# Mutations in a nanobody modelled against a TNase-like protein

The target is a TNase-like domain-containing protein from Methanobacteriaceae.

Target sequence: MSTNLNLEISNNSSHYDANGLCYHVVDGDTIDIDTVGRIRLVGINTPEKNQPGYQQAKNFVKKACLGKEVYLDIDNAKHYDKYGRVLAVVYVNGVNINKALLKGGYADIMYIRPSEFNPYSWTT

Starting nanobody (VHH), numbered sequentially along the chain: EVQLLESGGGLVQPGGSLRLSCAASGFTFRRYQMSWVRQAPGKGPEWVSGILGNGLVSYYADSVKGRFTISRDNSKNTLYLQMNSLRAEDTAVYYCARENLDDDPGKDPFAYRGQGTLVTVSS

This is the structural model for those sequences.
Amino acid sequence: MSTNLNLEISNNSSHYDANGLCYHVVDGDTIDIDTVGRIRLVGINTPEKNQPGYQQAKNFVKKACLGKEVYLDIDNAKHYDKYGRVLAVVYVNGVNINKALLKGGYADIMYIRPSEFNPYSWTT
Amino acid sequence: EVQLLESGGGLVQPGGSLRLSCAASGFTFRRYQMSWVRQAPGKGPEWVSGILGNGLVSYYADSVKGRFTISRDNSKNTLYLQMNSLRAEDTAVYYCARENLDDDPGKDPFAYRGQGTLVTVSS
């Protein structure tokens, strides 16, 4: 499958803060990474379980991330949310998955300050 | 079952130091983010610090940044908090907490915690 890899490693982060195996996908914006913990994909929101598009977004993330080594750019302005999930941009093979979810129509922008990431920059 | 046992609390003067420890069992320690959470008398829980499962990235509340250092030793299933330059407002019961991986985001993020260890900072 030819995904557009030229989207992928942003000028905002030429090195990653953490990496590990994605062993579980909770939903389209939440994944579990071995030896790292639970990650919330920052700057985006995917449909909730009882909303249209939930399974499509979850399946996209499963295909992109599950069973793969993922790399994380953790939000230096706010490291985690009120549920204890690490807020990050997720990369697989250099592809920004947060951006891919937006560009693919699986997610809406959810820009909550403070954040070092501006998700409106991923729509252009 | 998840078991967490905090130790190392005590009475200390302002400007002093303490090192807290937390012994973990009943789960694969290295897979989970861990946190220190504190609760002062008459107040709700306050998150203090967190650390990724592999120990490579740590986070701190603004109120403790530069004074506290979280660490973990995955070979010993132990979490630590080095507390320096202690102040009266650091007085609280300190809890070791494992991240809550419940799929329901409305659940208590600090449900998996020990009995706590009391830190009192007083002149």

All structures and effects on binding are computed, not measured, and reflect how a structure predictor rates each interface.

## CDR1 and CDR3

The first candidate carries p.Thr28Ile in CDR1 and p.Glu99Gln in CDR3. The starting nanobody cannot be placed reliably on the target, so the old residues have no assignable contacts. The candidate ranks higher and becomes the current lead. Gln99 lies against target Gly37 and Arg38 and hydrogen-bonds to the backbone of Arg38 and Gly84, while Ile28 makes no consistent contact. An amide can donate hydrogen bonds that a carboxylate cannot, which may explain the gain, although neither mutation is tested alone.

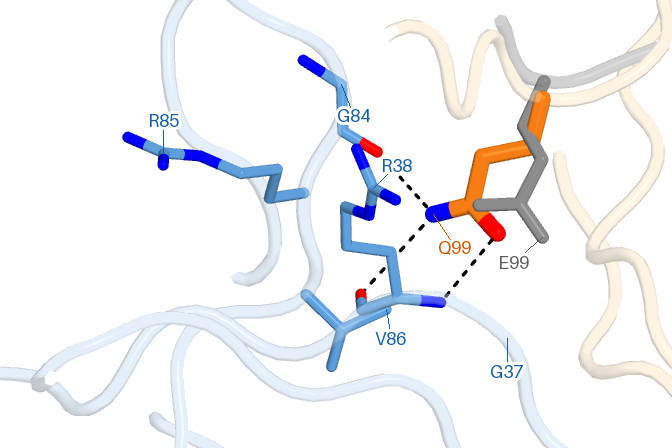
The p.Glu99Gln site, with the old side chain gray, the new one orange, and target residues including Gly37, Arg38 and Gly84 blue. The close-ups each come from a single predicted structure, whose polar contacts are dashed; a bond that most other predictions lack is treated as absent in the text.

The pair p.Arg30Lys and p.Arg31Ser replaces two CDR1 arginines that form salt bridges with target Asp34. Arg30 also meets target Thr35 through packing and a backbone hydrogen bond, and Arg31 rests on target Tyr23. The change is predicted to weaken binding greatly, and no dependable pose remains. Asp34 probably anchors this loop, and a single lysine may be a poor substitute for two arginines.

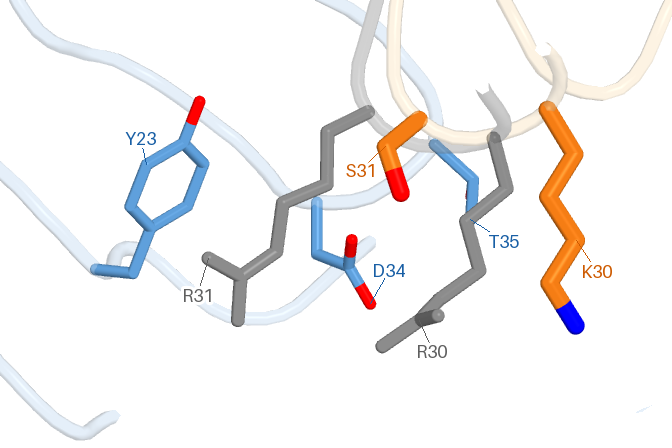
Mutations p.Arg30Lys and p.Arg31Ser beside target Tyr23, Asp34 and Thr35.

## Around target Asp17, Tyr23 and Arg38

In CDR2, p.Val57Ile enlarges a residue that only grazes target Asp17. This candidate ranks lower than the lead, and its placement is uncertain. So marginal a contact does not explain the loss.

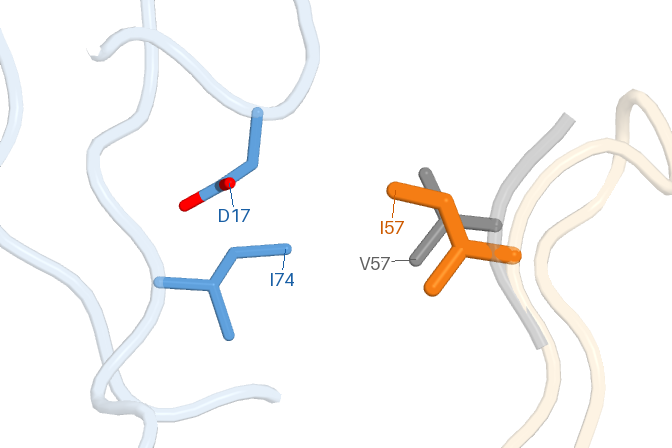
Mutation p.Val57Ile with target Asp17 and Ile74.

The next candidate combines p.Val57Ile with p.Leu101Gln in CDR3, where the leucine contacts target Arg38 and hydrogen-bonds to it through the main chain. The modelled interface improves greatly, and both mutations enter the current lead. Ile57 now sits against target Asp17, while Gln101 keeps the Arg38 contacts and adds a hydrogen bond to target Tyr23. Since p.Val57Ile alone is unfavorable, the gain points to Gln101, whose amide probably suits these polar surroundings better than leucine does.

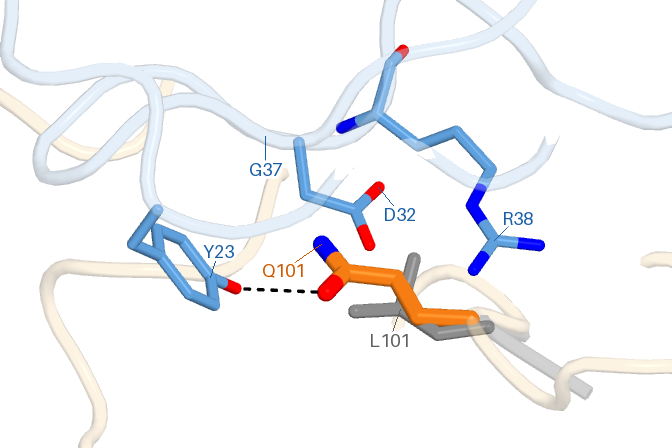
Mutation p.Leu101Gln among target Tyr23, Asp32, Gly37 and Arg38.

Mutations p.Arg31Gly and p.Ile51Val alter the arginine that engages target Tyr23 and Asp34, and a CDR2 isoleucine that brushes target Tyr80. The result is far inferior by the score and has no well-defined binding mode. Loss of the Arg31 salt bridge and packing is the likelier cause, though the two effects are not separated.

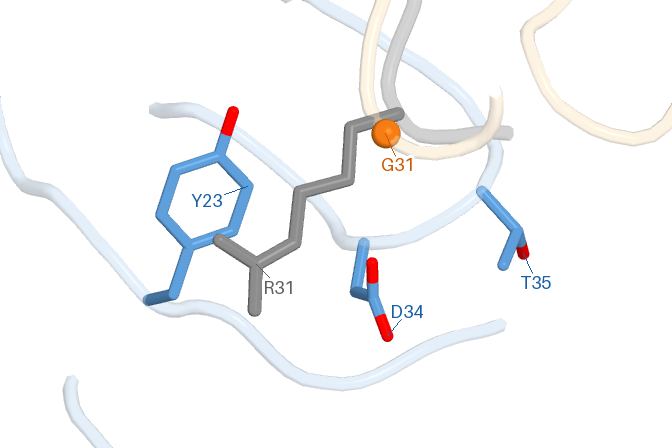
Mutation p.Arg31Gly near target Tyr23, Asp34 and Thr35.

## The target loop from His79 to Tyr83

Binder Tyr59 lies against target His79 and Tyr80, and binder Lys107 against target Tyr83. With p.Tyr59Leu and p.Lys107Arg, the modelled interface deteriorates sharply. Leu59 keeps both partners, but Arg107 scarcely reaches Tyr83. Elsewhere, binder Arg30 and Gln99 lose their packing against target Asp34 and Gly37, respectively. A poorer fit along this loop, from either mutation, may shift the whole nanobody.

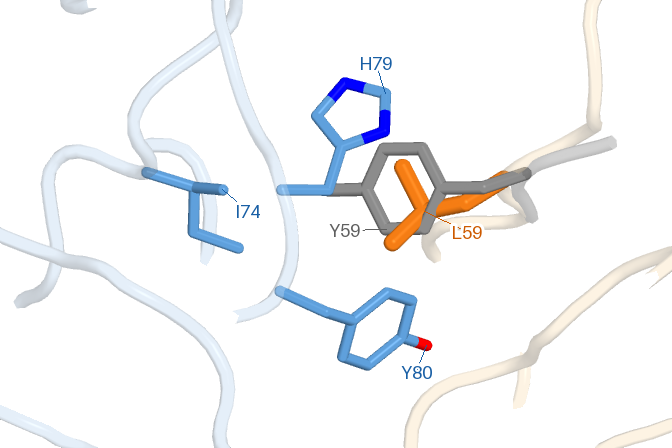
Mutation p.Tyr59Leu with target Ile74, His79 and Tyr80.

Another candidate changes the same tyrosine through p.Tyr59Arg and adds p.Asp102Asn, at a CDR3 residue whose backbone hydrogen-bonds to target Arg38. It ranks much lower and cannot be positioned with confidence. Losing the aromatic ring could be responsible, as could removing a negative charge near Arg38.

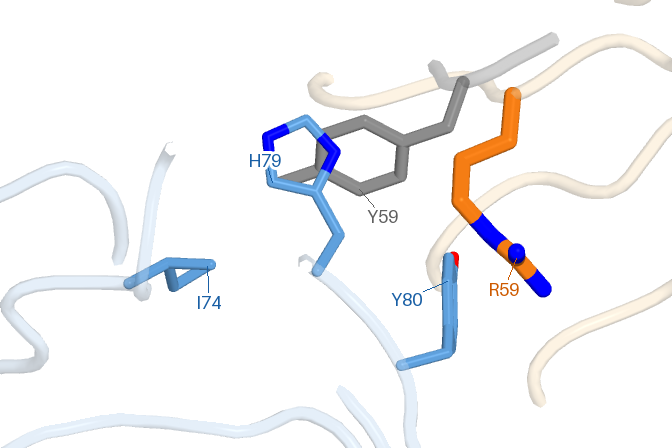
Mutation p.Tyr59Arg facing target Ile74, His79 and Tyr80.

## The CDR2 backbone at target Thr35 and Val36

Mutations p.Gly53Leu and p.Asn54Asp fall where the two main chains pair. Binder Gly53 hydrogen-bonds to target Thr35 and Val36, and binder Asn54 both bonds to and leans on Thr35. The combination is expected to hurt substantially, and it yields no reliable pose. Such close backbone pairing probably leaves little room for leucine, and the new aspartate may be repelled by target Asp34.

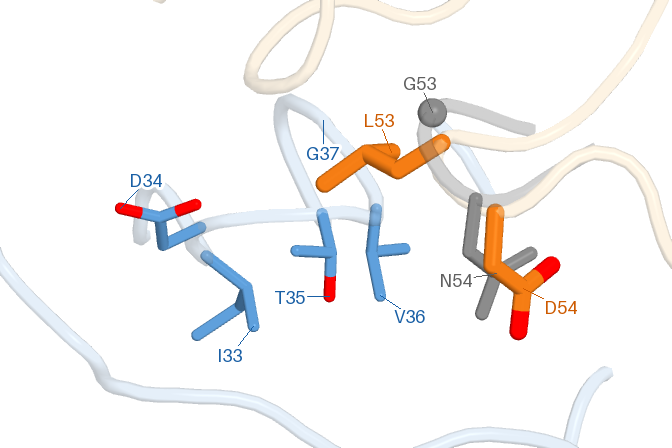
Mutations p.Gly53Leu and p.Asn54Asp overlaid on the lead's pose, with target Ile33 through Gly37.

On its own, p.Gly53Ser puts a small side chain on that same backbone-bonded glycine. Binding is predicted to weaken markedly, and the placement is again unresolved. The position appears to need glycine, either for lack of space or for the backbone angles it permits.

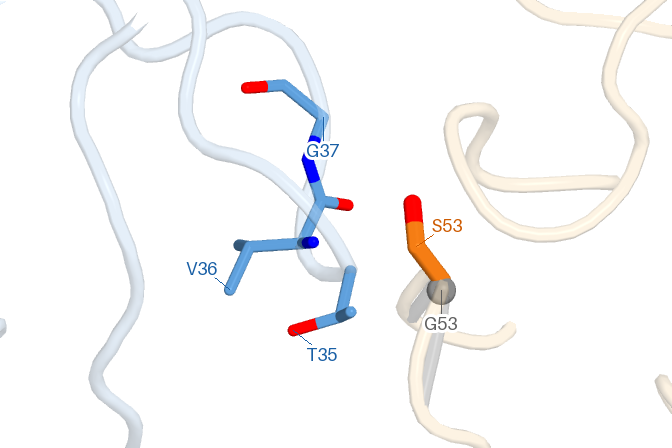
Mutation p.Gly53Ser beside target Thr35, Val36 and Gly37.

## Contacts with target Arg38, Asp17 and the Tyr80 loop

Mutation p.Gln101Arg replaces the glutamine that links target Tyr23 and Arg38. The candidate ranks far below the current lead. Arg101 keeps those contacts and gains a salt bridge with target Asp32, but brings its positive charge close to Arg38. Binder Gln33 also leaves target Tyr80 for Gly37, Arg38 and Gly84, and binder Arg30 loses packing against target Asp34. Repulsion and rearrangement plausibly outweigh the new salt bridge.

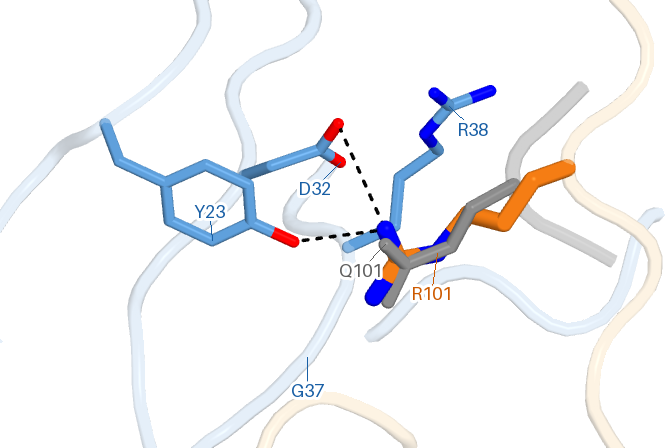
Mutation p.Gln101Arg among target Tyr23, Asp32 and Arg38.

In CDR2, p.Ile57Ala shortens the residue against target Asp17, and p.Tyr59Phe removes the hydroxyl from the ring against target His79 and Tyr80. This pair is inferior by the score. Ala57 has no persistent partner, whereas Phe59 keeps its neighbors and, like binder Leu52, gains target Ile74. However, binder Gln101 loses its hydrogen bond to target Tyr23, and binder Arg30 and Gln99 lose some packing. New contacts around CDR2 may thus come at the expense of the other loops.

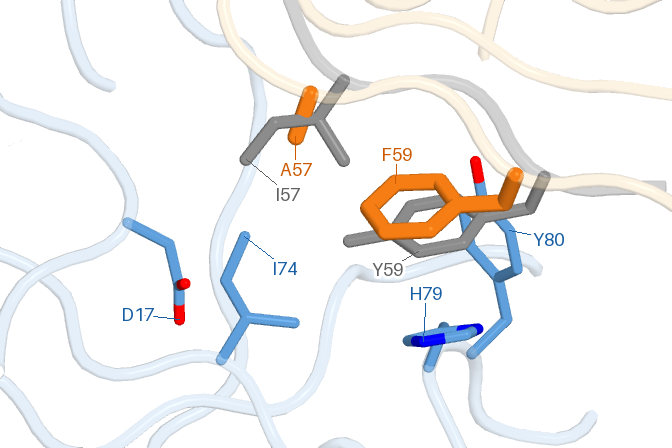
Mutations p.Ile57Ala and p.Tyr59Phe with target Asp17, Ile74, His79 and Tyr80.

With p.Gln101His, a ring takes the place of the amide that contacts target Tyr23 and Arg38. The mutation is predicted to strengthen binding and joins the current lead. His101 retains the packing and backbone hydrogen bond with Arg38 but not the bond to Tyr23, which therefore seems dispensable. Binder Gln99 also loses contact with target Gly37, and binder Asp102 loses its bond to Arg38, so the contacts alone do not explain the gain. One reading that fits leucine, glutamine, arginine and histidine is that this site prefers a polar, largely uncharged side chain.

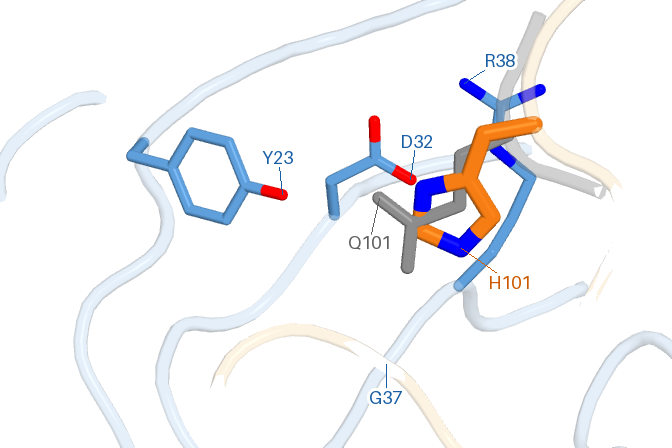
Mutation p.Gln101His among target Tyr23, Asp32 and Arg38.

The pair p.Ile28Lys and p.Pro109Thr changes a CDR1 residue with no regular partner and a CDR3 proline that rests on target Tyr83. The modelled interface deteriorates severely, leaving no trustworthy pose. Proline fits well against aromatic rings and stiffens loops, so its loss is a plausible cause, though Lys28 may contribute.

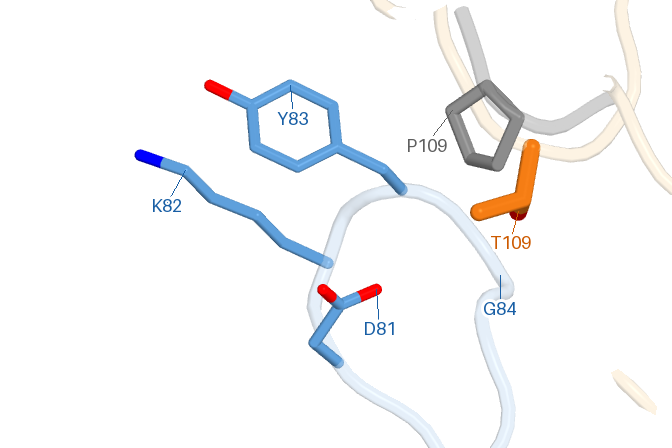
Mutation p.Pro109Thr beside target Asp81, Lys82, Tyr83 and Gly84.

## CDR1 and CDR2 along target Asp34 to Val36 and Asp17

Mutation p.Arg30Leu removes an arginine that forms a salt bridge with target Asp34 and a backbone hydrogen bond with Thr35. It ranks much lower. Leu30 keeps only packing against Thr35. Although binder Asp102 regains its bond to target Arg38, binder Gln33 loses hydrogen bonds to target Val36 and Tyr80, and binder Gly53 loses its bond to Thr35. The salt bridge probably helps hold the neighboring backbone pairing in register.

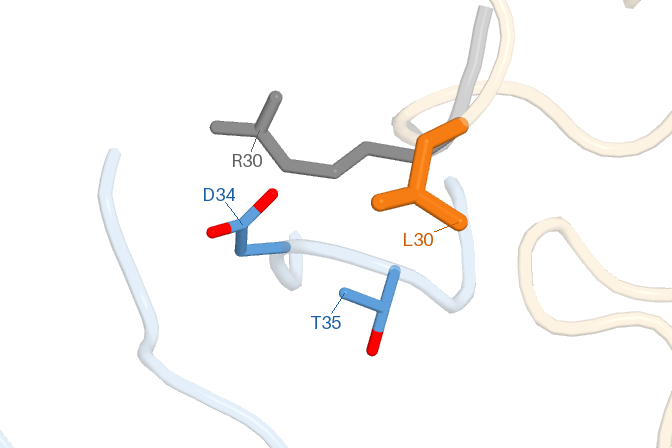
Mutation p.Arg30Leu with target Asp34 and Thr35.

Binder Asn54, which contacts target Thr35 and pairs with its backbone, is next changed by p.Asn54Thr. This is expected to hurt considerably. Thr54 preserves both interactions, but the main-chain bond between binder Gln33 and target Val36 disappears. The local contacts do not account for so large a drop; a β-branched residue may strain a turn that accommodates asparagine.

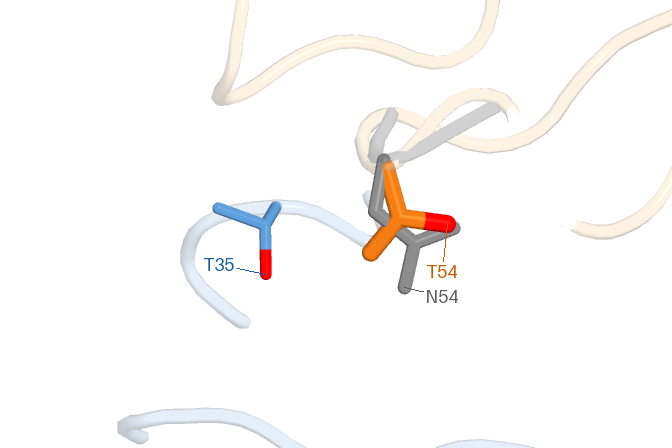
Mutation p.Asn54Thr beside target Thr35.

Mutation p.Ile57Lys puts a charge where the isoleucine, in the current lead, only skims target Asp17. The ranking is essentially unchanged, and the lead keeps Ile57. Lys57 lies against Asp17 and forms a salt bridge with it. At this apparently peripheral site, the costs of desolvating and ordering a lysine may cancel the attraction.

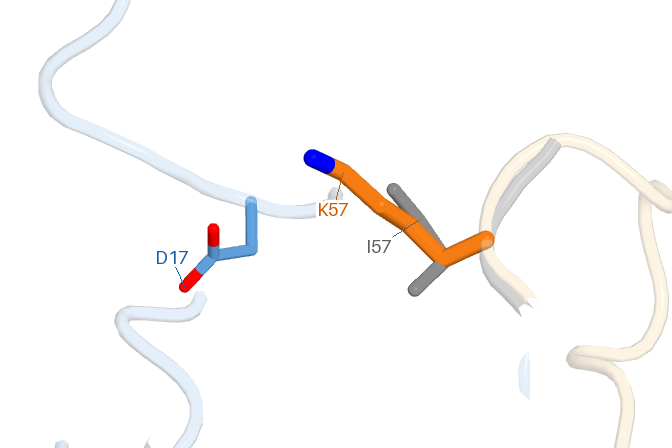
Mutation p.Ile57Lys beside target Asp17.

With p.Leu52Asn, a polar residue replaces the CDR2 leucine that sits against target Val36. The candidate is far inferior by the score and has no settled position on the target. An amide is probably a poor partner for the nonpolar valine side chain.

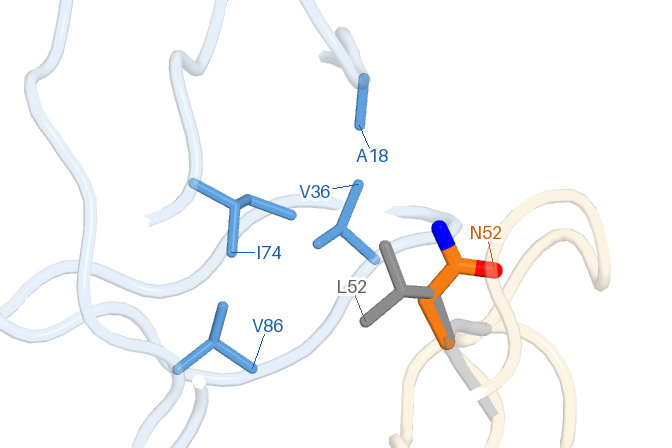
Mutation p.Leu52Asn overlaid on the lead's pose, with target Ala18, Val36, Ile74 and Val86.

Mutation p.Asn54Leu makes the opposite exchange at the asparagine paired with target Thr35. It is predicted to weaken binding greatly, and no convincing pose emerges. Together with the threonine result, this suggests that asparagine supports the local backbone shape in a way neither replacement can.

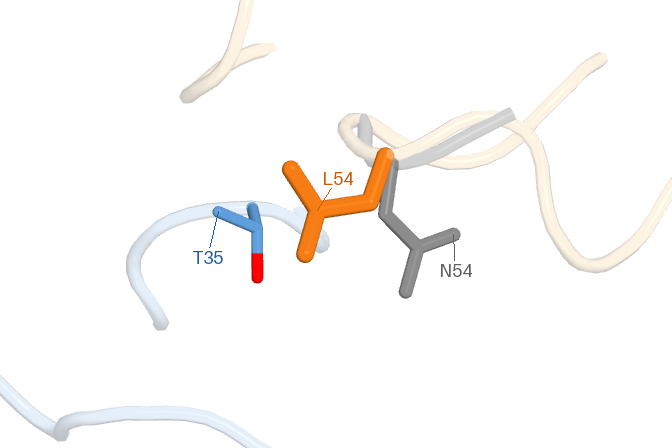
Mutation p.Asn54Leu overlaid on the lead's pose, with target Thr35.

## The whole interface

The best design carries p.Thr28Ile, p.Val57Ile, p.Glu99Gln and p.Leu101His. It ranks far higher than the starting nanobody, and its interface is predicted with confidence.

Final sequence: EVQLLESGGGLVQPGGSLRLSCAASGFIFRRYQMSWVRQAPGKGPEWVSGILGNGLISYYADSVKGRFTISRDNSKNTLYLQMNSLRAEDTAVYYCARQNHDDDPGKDPFAYRGQGTLVTVSS

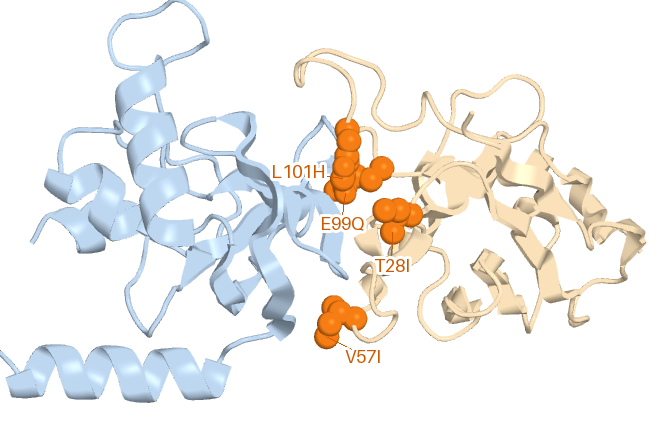
The final complex, with the target pale blue, the binder pale orange, and side chains that differ from the start as orange spheres.

The predictions favor a binder that pairs its backbone with target Thr35 and Val36, using binder Arg30, Gln33, Gly53 and Asn54. Glycine at 53 and asparagine at 54 appear to maintain that fit. Around it, they favor arginines at binder positions 30 and 31 for target Asp34, and a hydrophobic residue such as leucine at 52 for target Val36.

Beside target Arg38, the preferred binder side chains are polar and largely neutral: glutamine at 99 and histidine at 101. The target loop bearing His79, Tyr80 and Tyr83 is met by the rings of binder Tyr59, Pro109 and framework Trp47. The evidence here is less direct, since Tyr59 and Pro109 change only alongside other residues and Trp47 is never varied.

The predictions disfavor removing the CDR1 arginines, adding a side chain at binder position 53, making 52 polar, or placing a positive charge at 101. They also give no reason to pursue salt bridges for their own sake: a new one to target Asp17 brings no predicted benefit, and one to target Asp32 accompanies a large predicted loss.